The target is the flagellar protein FliT from an unclassified Rheinheimera, or possibly one domain of it: MLADQQQLQQQICQFEALLAAEQYDEACKACVEIQQHLMLFQRQGNTADVADDIRALKSFFDVKIEELKKKLHQIQITVASLDQFRSNKVSEAYQKNIF

The starting design is an antibody Fv with heavy and light chains: VH: EVQLQQSGPELVQPGASVKISCKTSGYIFILFRMHWVKQSHGKSLEWIGGIFPLSGKTSYKQSFKDKATLTVDKSSSTAYMELNSLTSEDSAVYYCATYNFQYWGQGTLVTVSA VL: DILLTQSPAILSVSPGERVSFSCRASQSVDIYLHWFQQRINGSPRLLIEYTSNLKSGIPSRFSGSGSGTDFTLTINSVESEDIADYYCQQSGESPRTFGSGTKLEIK

Backbone model:
């Protein structure tokens, strides 16, 4: 394990901060980057338990990515609904103020 | 800052069991294998085994497979080692260590007296 | 299991001298050799990982070298705070093993 362990922990802290700030698109990108970093560790690993540990971590982040995709999808549905309401209110205001 | 706080010293009789705790803070517990190390008085360090908190998977040095049991509690970020069927040869200081041995607990003295 | 033999068992030197600790493995461990310091009543402290990578916060007077079966820890100019036991550890094969240790004494 090289200096990359500290960098990996920093990446995960950033991921957690993005979740807390509800920046889910950026959190998903952070998960993908963490998984790519774990692939490099796996190729540098020399023992069977290191490989197993990295595999478990990759599976953990696979689940997190799927959870975030579902969350983003729900947000997109909500935003589309709000945009429809805003568009209708602008159209209504315009019609009332034609003169 | 990272801290590994081990439970206090144990004085026990032969044949008893002891469970040592290692409570952690300041790093992400599930990301790093927790290792346990034995140091008998005046002797070198001996690796006992390790556990990966995320998966619960363990590995043991063969001589410790029937002596030690490693567990974790993810909700409290605490690792445990149970030593069974204690003899005077088990009298030692026991350490937990993580982050690829960057961080160590303060040690737990186990004394087995006849 | 890989046996790590450290020599000598005791080093006695004067302040300011250069000192070297030897660790020999019973078979190749490639670069997977690490060095620890343990002061009296203290926990081990990781000094160097992967043969030569000095850990953050460790004084630059410490260095490591070697490969395969022969490894050396060097203190460029010994200070009184360096009084301790020094251990090598290999992670090239399971189980991880430690050397027998070398005690550093300062005259």
């Amino acid at each position: 394990m090289l200096a990359d362990q500290q960098q990996l922990q920093q990446q995960i802290c950033q991921f957690e901060a993005l979740l807390a700030a509800e920046q889910y698109d950026e959190a998903c990108k952070a998960c993908v980057e963490i998984q790519q970093h774990l692939m490099l560790f796996q190729r540098q690993g020399n023992t069977a338990d290191v490989a197993d540990d990295i595999r478990a971590l990759k599976s953990f982040f696979d689940v997190k990515i799927e959870e975030l995709k579902k969350k983003l999808h729900q947000i997109q549905i909500t935003v589309a609904s709000l945009d429809q309401f805003r568009s209708n209110k602008v159209s209504e205001a315009y019609q009332k103020n034609i003169f | 800052e990272v801290q590994l706080q081990q439970s206090g010293p144990e004085l026990v009789q032969p044949g008893a069991s002891v469970k040592i705790s290692c409570k952690t803070s300041g790093y992400i517990f599930i990301l790093f294998r927790m290792h346990w190390v034995k140091q008998s008085h005046g002797k070198s360090l001996e690796w006992i085994g390790g556990i990966f908190p995320l998966s619960g998977k363990t590995s043991y040095k063969q001589s410790f497979k029937d002596k030690a049991t490693l567990t974790v509690d993810k909700s409290s970020s605490t690792a445990y080692m149970e030593l069974n069927s204690l003899t005077s040869e088990d009298s030692a200081v026991y350490y937990c260590a993580t982050y690829n041995f960057q961080y160590w607990g303060q040690g737990t003295l186990v004394t087995v007296s006849a | 299991d890989i046996l790590l033999t450290q020599s000598p068992a005791i080093l006695s030197v004067s302040p300011g001298e250069r000192v070297s600790f030897s660790c020999r493995a019973s078979q190749s461990v490639d670069i997977y050799l690490h060095w620890f310091q343990q002061r009296i009543n203290g926990s081990p402290r990781l000094l160097i990982e992967y043969t030569s990578n000095l850990k953050s916060g460790i004084p630059s007077r410490f260095s490591g070298s070697g490969s395969g079966t022969d490894f050396t820890l060097t203190i460029n100019s010994v200070e009184s705070e360096d009084i301790a036991d020094y251990y090598c550890q290999q992670s090239g094969e399971s189980p991880r093993t430690f050397g027998s240790g070398t005690k550093l004494e300062i005259k």

Each chain is numbered sequentially, without an antibody numbering scheme. Nothing here is measured: structures and binding effects alike are computed predictions.

The heavy chain makes most of the contacts. Its Ile28, Ile30, Leu31, Phe52 and Leu54 cover a largely hydrophobic helical surface that includes target Ile12, Ala56, Leu57 and Phe60. Heavy Arg33 pairs with two target aspartates, while heavy Phe32 and Tyr99 meet the target's first helix. The light chain touches target Leu2 and Asn46. Each candidate is compared with the baseline, the best design so far.

Problem: Heavy Ile28, in CDR-H1, packs against target Gln9 and Ile12. What does swapping Ile28 to Leu do?

Solution: The modelled interface holds level, and the baseline stays. The pose shifts, putting leucine against target Ile12, Cys13 and Glu16. Heavy Arg33 and Tyr99 lose some contact, perhaps offsetting the new packing.

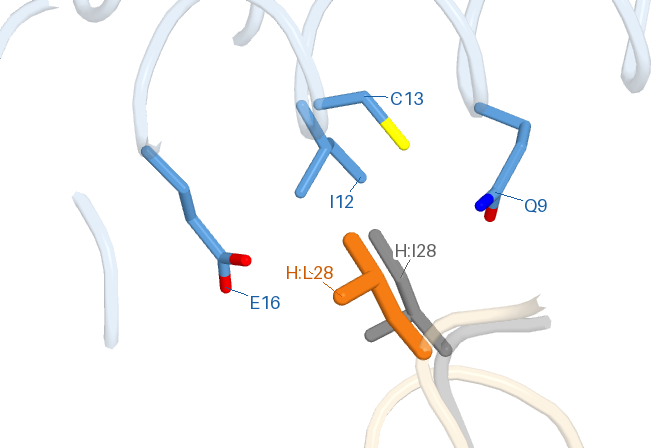
Heavy Ile28 to Leu near target Gln9, Ile12, Cys13 and Glu16, with the old side chain gray, the new one orange and target residues blue. Each close-up shows one of several predicted models, with close polar atoms joined by dashes; the text counts only contacts that most of the models share.

Problem: Heavy Phe52, in CDR-H2, rests on target Asp53, Ala56 and Leu57, and light Gly92 hydrogen-bonds through its backbone to target Asn46. What follows from Phe52 to His with Gly92 to Asn?

Solution: The modelled interface deteriorates, with no reliable pose. A more polar ring may suit this patch poorly, but either swap could be responsible.

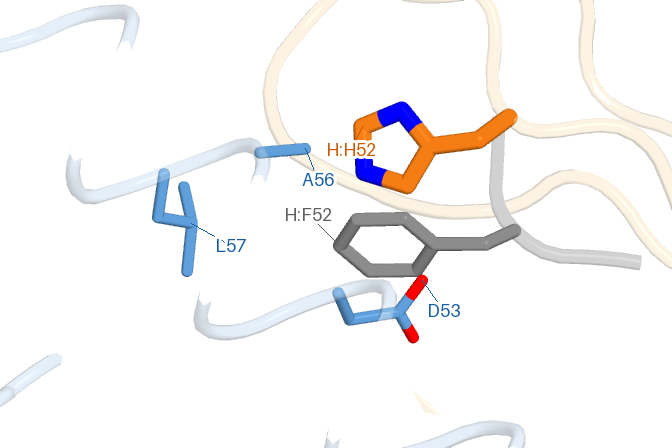
Heavy Phe52 to His near target Asp53, Ala56 and Leu57.

Problem: Heavy Ile28 lies against target Gln9 and Ile12, while heavy Ser59 grazes target Asp49. How does Ile28 to Gln with Ser59 to Phe fare?

Solution: No dependable pose emerges, and the modelled interface deteriorates. Lost packing or a bulky ring beside an aspartate might explain it.

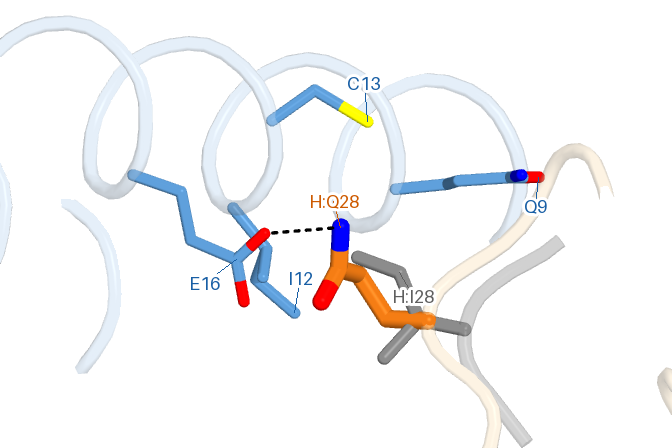
Heavy Ile28 to Gln near target Gln9, Ile12, Cys13 and Glu16.

Problem: What if heavy Phe52, on target Asp53, Ala56 and Leu57, goes to Tyr, and light Gly92, bonded to target Asn46, goes to His?

Solution: This pair makes the modelled interface deteriorate and leaves the pose uncertain. Both swaps add bulk, and their effects cannot be separated here.

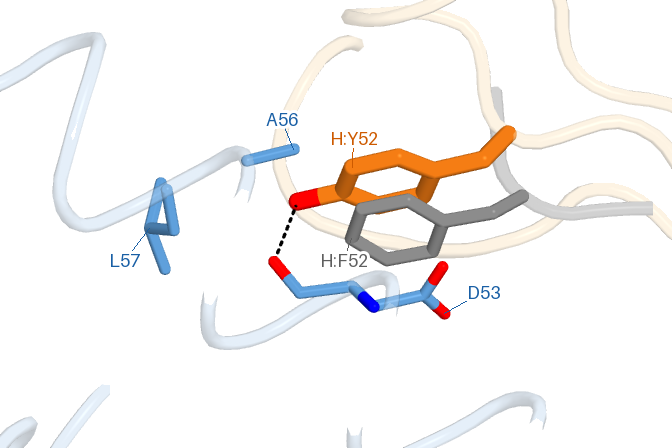
Heavy Phe52 to Tyr near target Asp53, Ala56 and Leu57.

Problem: From those same contacts, what does heavy Phe52 to Tyr do alongside light Gly92 to Ile?

Solution: Again the modelled interface deteriorates, without a settled pose. Suspicion falls on the shared tyrosine, though both candidates also lose the glycine.

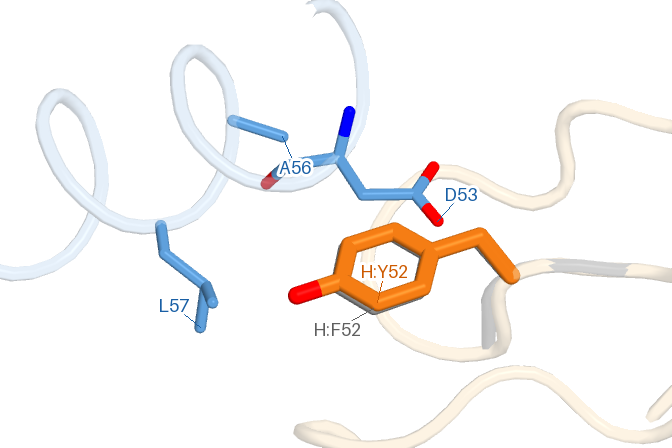
Heavy Phe52 to Tyr, overlaid on the baseline pose, near target Asp53, Ala56 and Leu57.

Problem: Heavy Phe32, in CDR-H1, packs against target Gln5. What comes of Phe32 to Ser?

Solution: The modelled interface is essentially unchanged, so the baseline stands. Serine only brushes Gln5, while light Ser91 gains a backbone hydrogen bond to target Asn46. The ring appears dispensable in this pose.

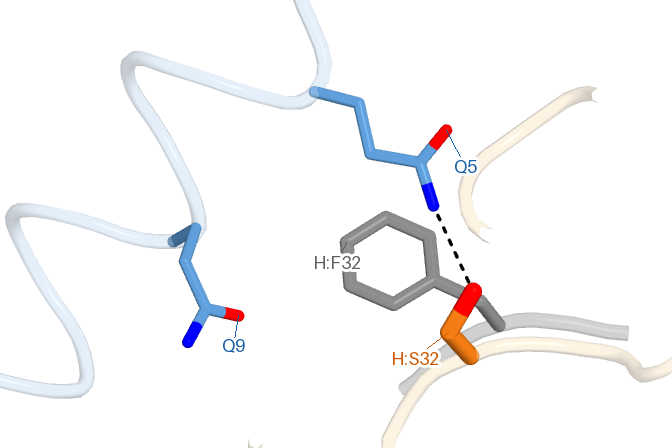
Heavy Phe32 to Ser near target Gln5 and Gln9.

Problem: Heavy Phe52 covers target Asp53, Ala56 and Leu57. What does Phe52 to Tyr do alone?

Solution: The modelled interface deteriorates, and the antibody cannot be placed reliably. The added hydroxyl probably crowds the site or is buried without a partner. It could account for both earlier tyrosine results.

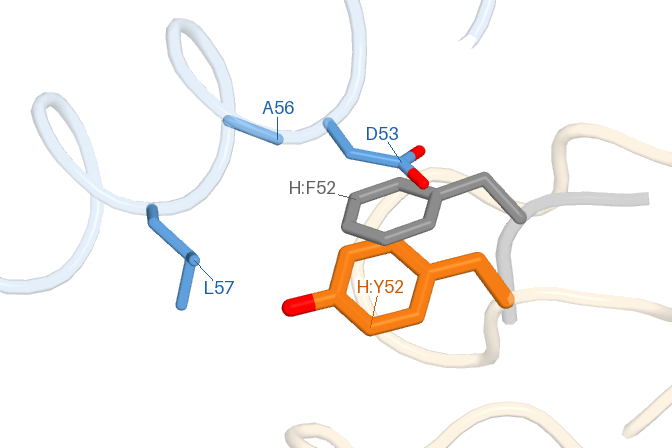
Heavy Phe52 to Tyr near target Asp53, Ala56 and Leu57.

Problem: Heavy Arg33, in CDR-H1, forms salt bridges with target Asp49 and Asp53, next to the patch under heavy Phe52. How does Arg33 to Val with Phe52 to Gly turn out?

Solution: The modelled interface deteriorates, and no clear pose remains. Losing the charge, the ring or both is the likely cause.

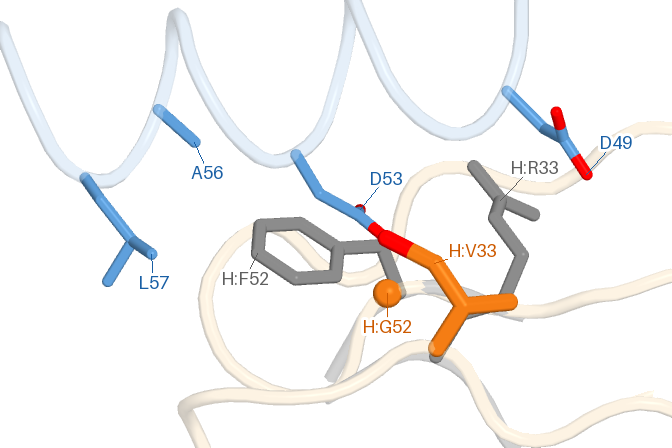
Heavy Arg33 to Val and Phe52 to Gly near target Asp49, Asp53, Ala56 and Leu57.

Problem: Heavy Leu54, in CDR-H2, nestles against target Ala56, Leu57 and Phe60. What is the effect of Leu54 to Asp?

Solution: With aspartate, the modelled interface deteriorates and has no trustworthy pose. Burying a charge against these nonpolar residues is probably costly.

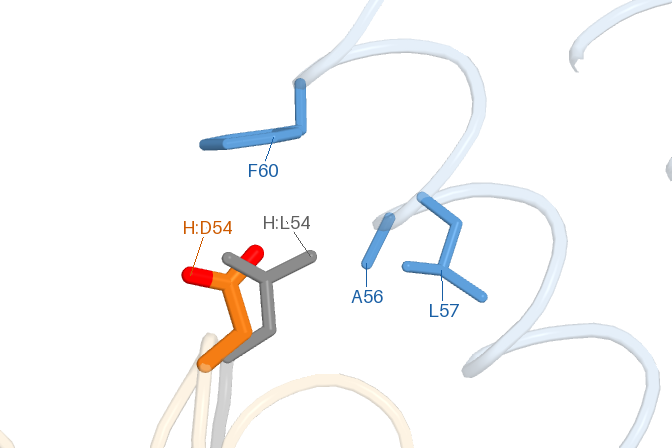
Heavy Leu54 to Asp, overlaid on the baseline pose, near target Ala56, Leu57 and Phe60.

Problem: What about heavy Leu54 to Asn on that same patch, together with light Glu49 to Leu, at a framework position lacking steady target contact?

Solution: The pose is again unresolved, and the modelled interface deteriorates. Even an uncharged polar residue may suit position 54 poorly, although the light swap could contribute.

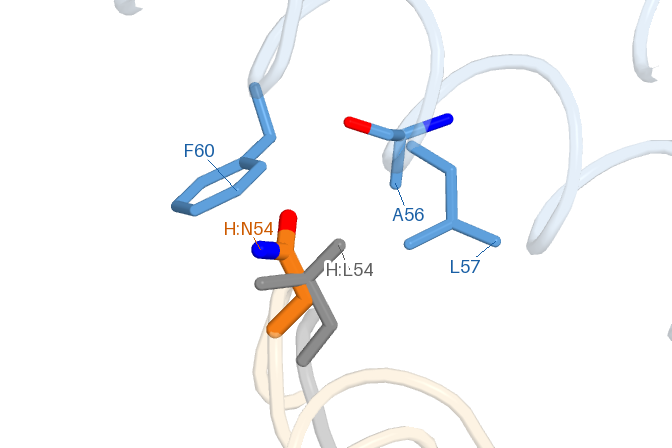
Heavy Leu54 to Asn near target Ala56, Leu57 and Phe60.

Problem: Heavy Arg33 pairs with target Asp49 and Asp53. What happens with Arg33 to Thr alone?

Solution: The modelled interface deteriorates, leaving no convincing pose. Threonine has neither arginine's reach nor its charge, which suggests the salt bridges help anchor the antibody.

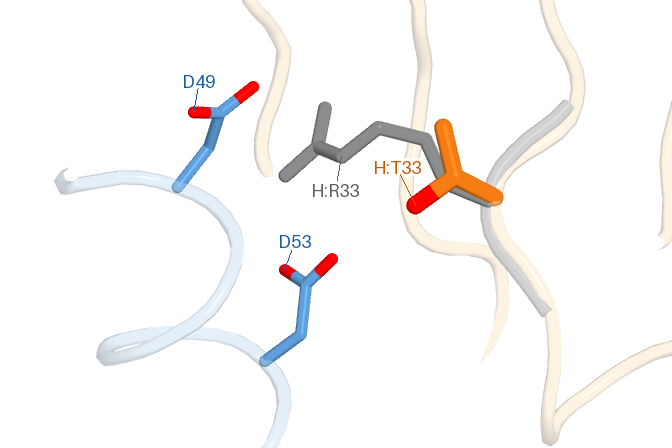
Heavy Arg33 to Thr, overlaid on the baseline pose, near target Asp49 and Asp53.

Problem: Heavy Ile28 touches target Gln9 and Ile12. Heavy Tyr99, in CDR-H3, packs on target Gln5, Gln6 and Gln9 and hydrogen-bonds to the backbone of the first two. What do Ile28 to Thr and Tyr99 to Trp do together?

Solution: The modelled interface improves greatly, and this becomes the baseline. In a shifted pose, Thr28 hydrogen-bonds to target Gln9 through backbone and side chain, while Trp99 packs on target Gln5, Leu8 and Phe41. Heavy Tyr27, Leu31 and Phe32 gain packing, and heavy Ile30 leaves target Phe60. A short hydrogen-bonding side chain and a broader ring both plausibly help, but neither is tested alone.

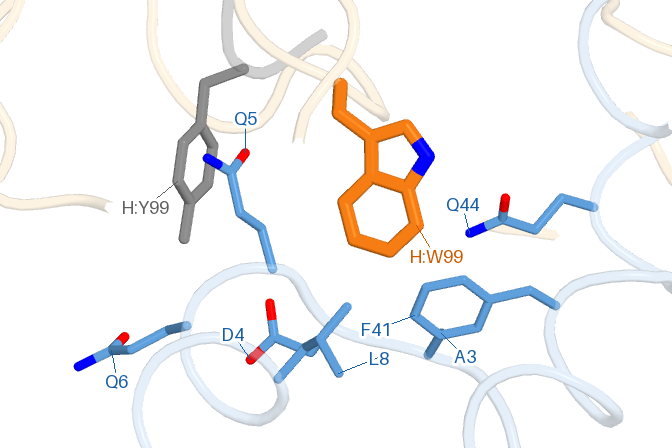
Heavy Tyr99 to Trp near target Ala3, Asp4, Gln5, Gln6, Leu8, Phe41 and Gln44.

Problem: Light Gly92, in CDR-L3, now only skims target Asn46. What does Gly92 to Phe bring?

Solution: The modelled interface stays about even, and the swap is not kept. Phenylalanine packs on Asn46 and bonds to it through its backbone, and heavy Thr28 reaches target Ile12. These extra contacts bring no evident benefit.

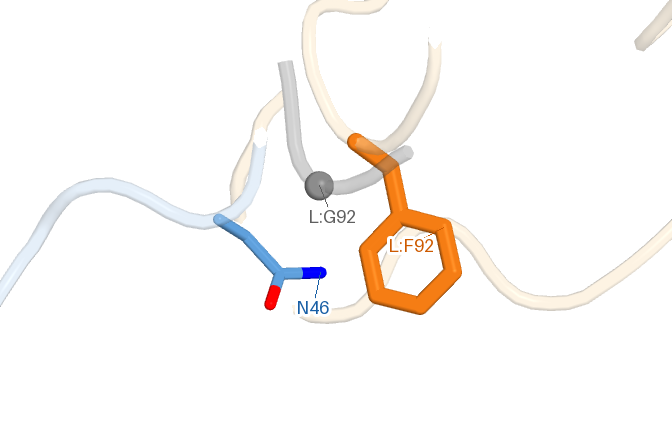
Light Gly92 to Phe near target Asn46.

Problem: Heavy Arg33 holds a salt bridge to target Asp53, and heavy Tyr103 packs on target Gln5. Where do Arg33 to Tyr and Tyr103 to His lead?

Solution: The modelled interface deteriorates sharply, with no credible pose. Losing the salt bridge fits the earlier threonine result, though His103 may share the blame.

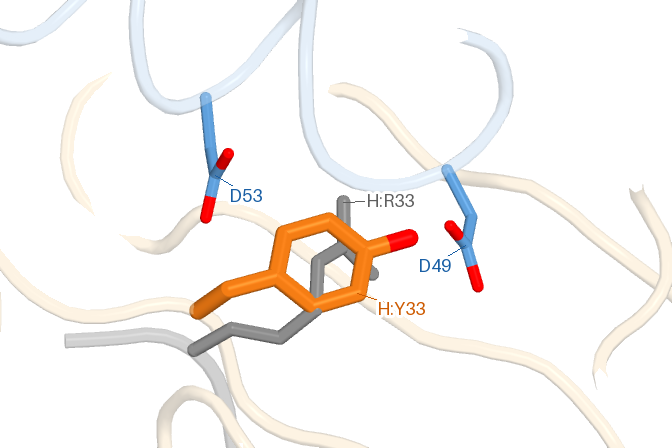
Heavy Arg33 to Tyr near target Asp49 and Asp53.

Problem: Light Tyr50, in CDR-L2, leans on target Leu2. How does Tyr50 to Ser compare?

Solution: The modelled interface improves, giving a new baseline. Serine hydrogen-bonds to the backbone of target Arg43, and light Glu49 bonds to target Gln44, although heavy Trp99 loses target Leu8. The smaller side chain probably lets this loop approach its polar partners.

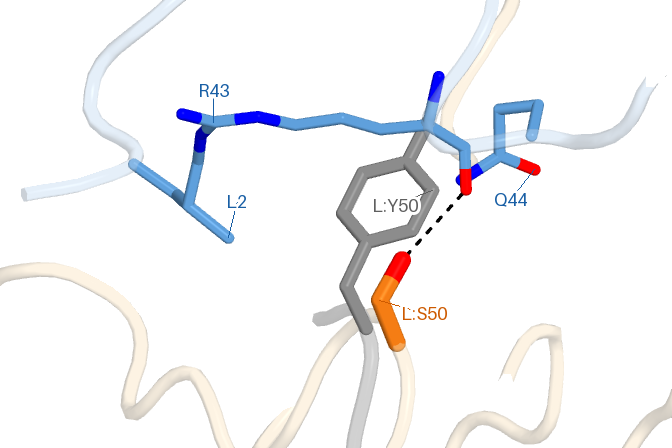
Light Tyr50 to Ser near target Leu2, Arg43 and Gln44.

Problem: Heavy Leu31, in CDR-H1, spans target Ile12, Leu57 and Phe60. What results from Leu31 to Val?

Solution: Little changes in the quality of the modelled interface, and the baseline remains. Valine keeps Ile12 and Leu57 but misses Phe60. The pose shifts, with heavy Phe32 and Trp99 trading contacts, so gains and losses may cancel.

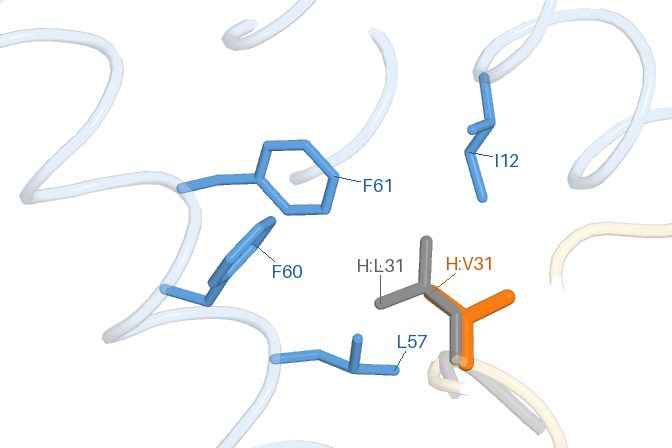
Heavy Leu31 to Val near target Ile12, Leu57, Phe60 and Phe61.

Problem: Heavy Leu31 sits on those three residues, while heavy Phe101, in CDR-H3, makes glancing contact with target Gln44. What do Leu31 to Phe and Phe101 to Gln produce?

Solution: The modelled interface improves, and both swaps join the baseline. Phe31 keeps leucine's partners and adds target Phe61, while Gln101 has no lasting contact. Heavy Trp99 trades target Phe41 and Gln44 for Gln6 and Gln9. Fuller hydrophobic packing is a plausible reason, but Gln101 could help indirectly.

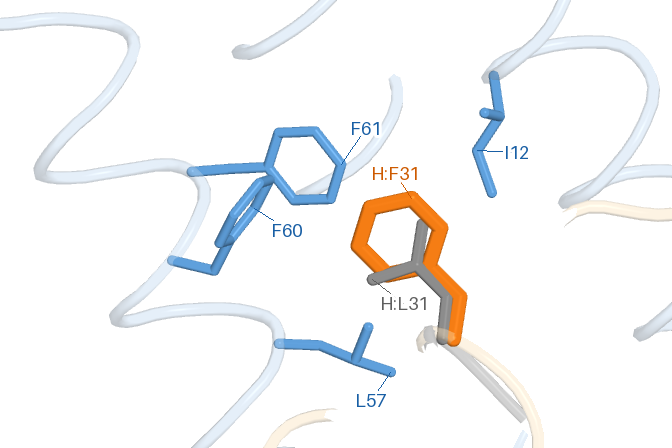
Heavy Leu31 to Phe near target Ile12, Leu57, Phe60 and Phe61.

Problem: Heavy Leu54 packs on target Ala56, Leu57 and Phe60, and light Arg96, in CDR-L3, hydrogen-bonds to the backbone of target Gln44. What follows from Leu54 to Asp with Arg96 to Phe?

Solution: The modelled interface deteriorates markedly. Asp54 scarcely reaches Phe60, and Phe96 gives up the hydrogen bond to pack on target Thr47. Lost packing fits the earlier aspartate result, and the lost bond may add to the cost.

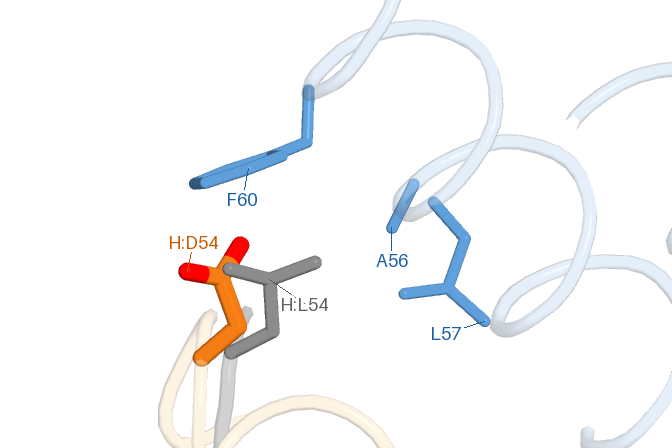
Heavy Leu54 to Asp near target Ala56, Leu57 and Phe60.

The best design carries heavy Ile28 to Thr, Leu31 to Phe, Tyr99 to Trp and Phe101 to Gln, plus light Tyr50 to Ser. Its modelled interface is confidently predicted and much improved over the start: VH: EVQLQQSGPELVQPGASVKISCKTSGYTFIFFRMHWVKQSHGKSLEWIGGIFPLSGKTSYKQSFKDKATLTVDKSSSTAYMELNSLTSEDSAVYYCATWNQQYWGQGTLVTVSA VL: DILLTQSPAILSVSPGERVSFSCRASQSVDIYLHWFQQRINGSPRLLIESTSNLKSGIPSRFSGSGSGTDFTLTINSVESEDIADYYCQQSGESPRTFGSGTKLEIK

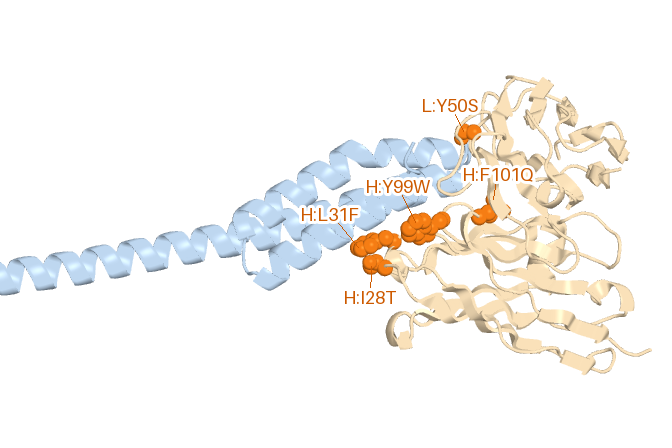
The final complex, with the target pale blue, the binder pale orange and side chains that differ from the start as orange spheres.

For this target, the predictions favor nonpolar side chains over its Ile12, Ala56, Leu57, Phe60 and Phe61, supplied here by heavy Phe31, Phe52 and Leu54. They also favor a long, positive side chain at heavy 33 to pair with target Asp53. Along the target's first helix, heavy Thr28 and Trp99 are favored as a pair, offering hydrogen bonds to Gln9 and a broad ring for packing. Near target Arg43 to Asn46, the favored design uses polar contacts, from a small serine at light 50 and from light Ser91 and Arg96.

The predictions argue against removing heavy Arg33, adding a hydroxyl to heavy Phe52, or putting an acidic residue, and probably other polar ones, at heavy 54. Heavy 32 and light 92 appear more tolerant in the poses where each is changed alone, and extra contacts do not by themselves promise stronger predicted binding.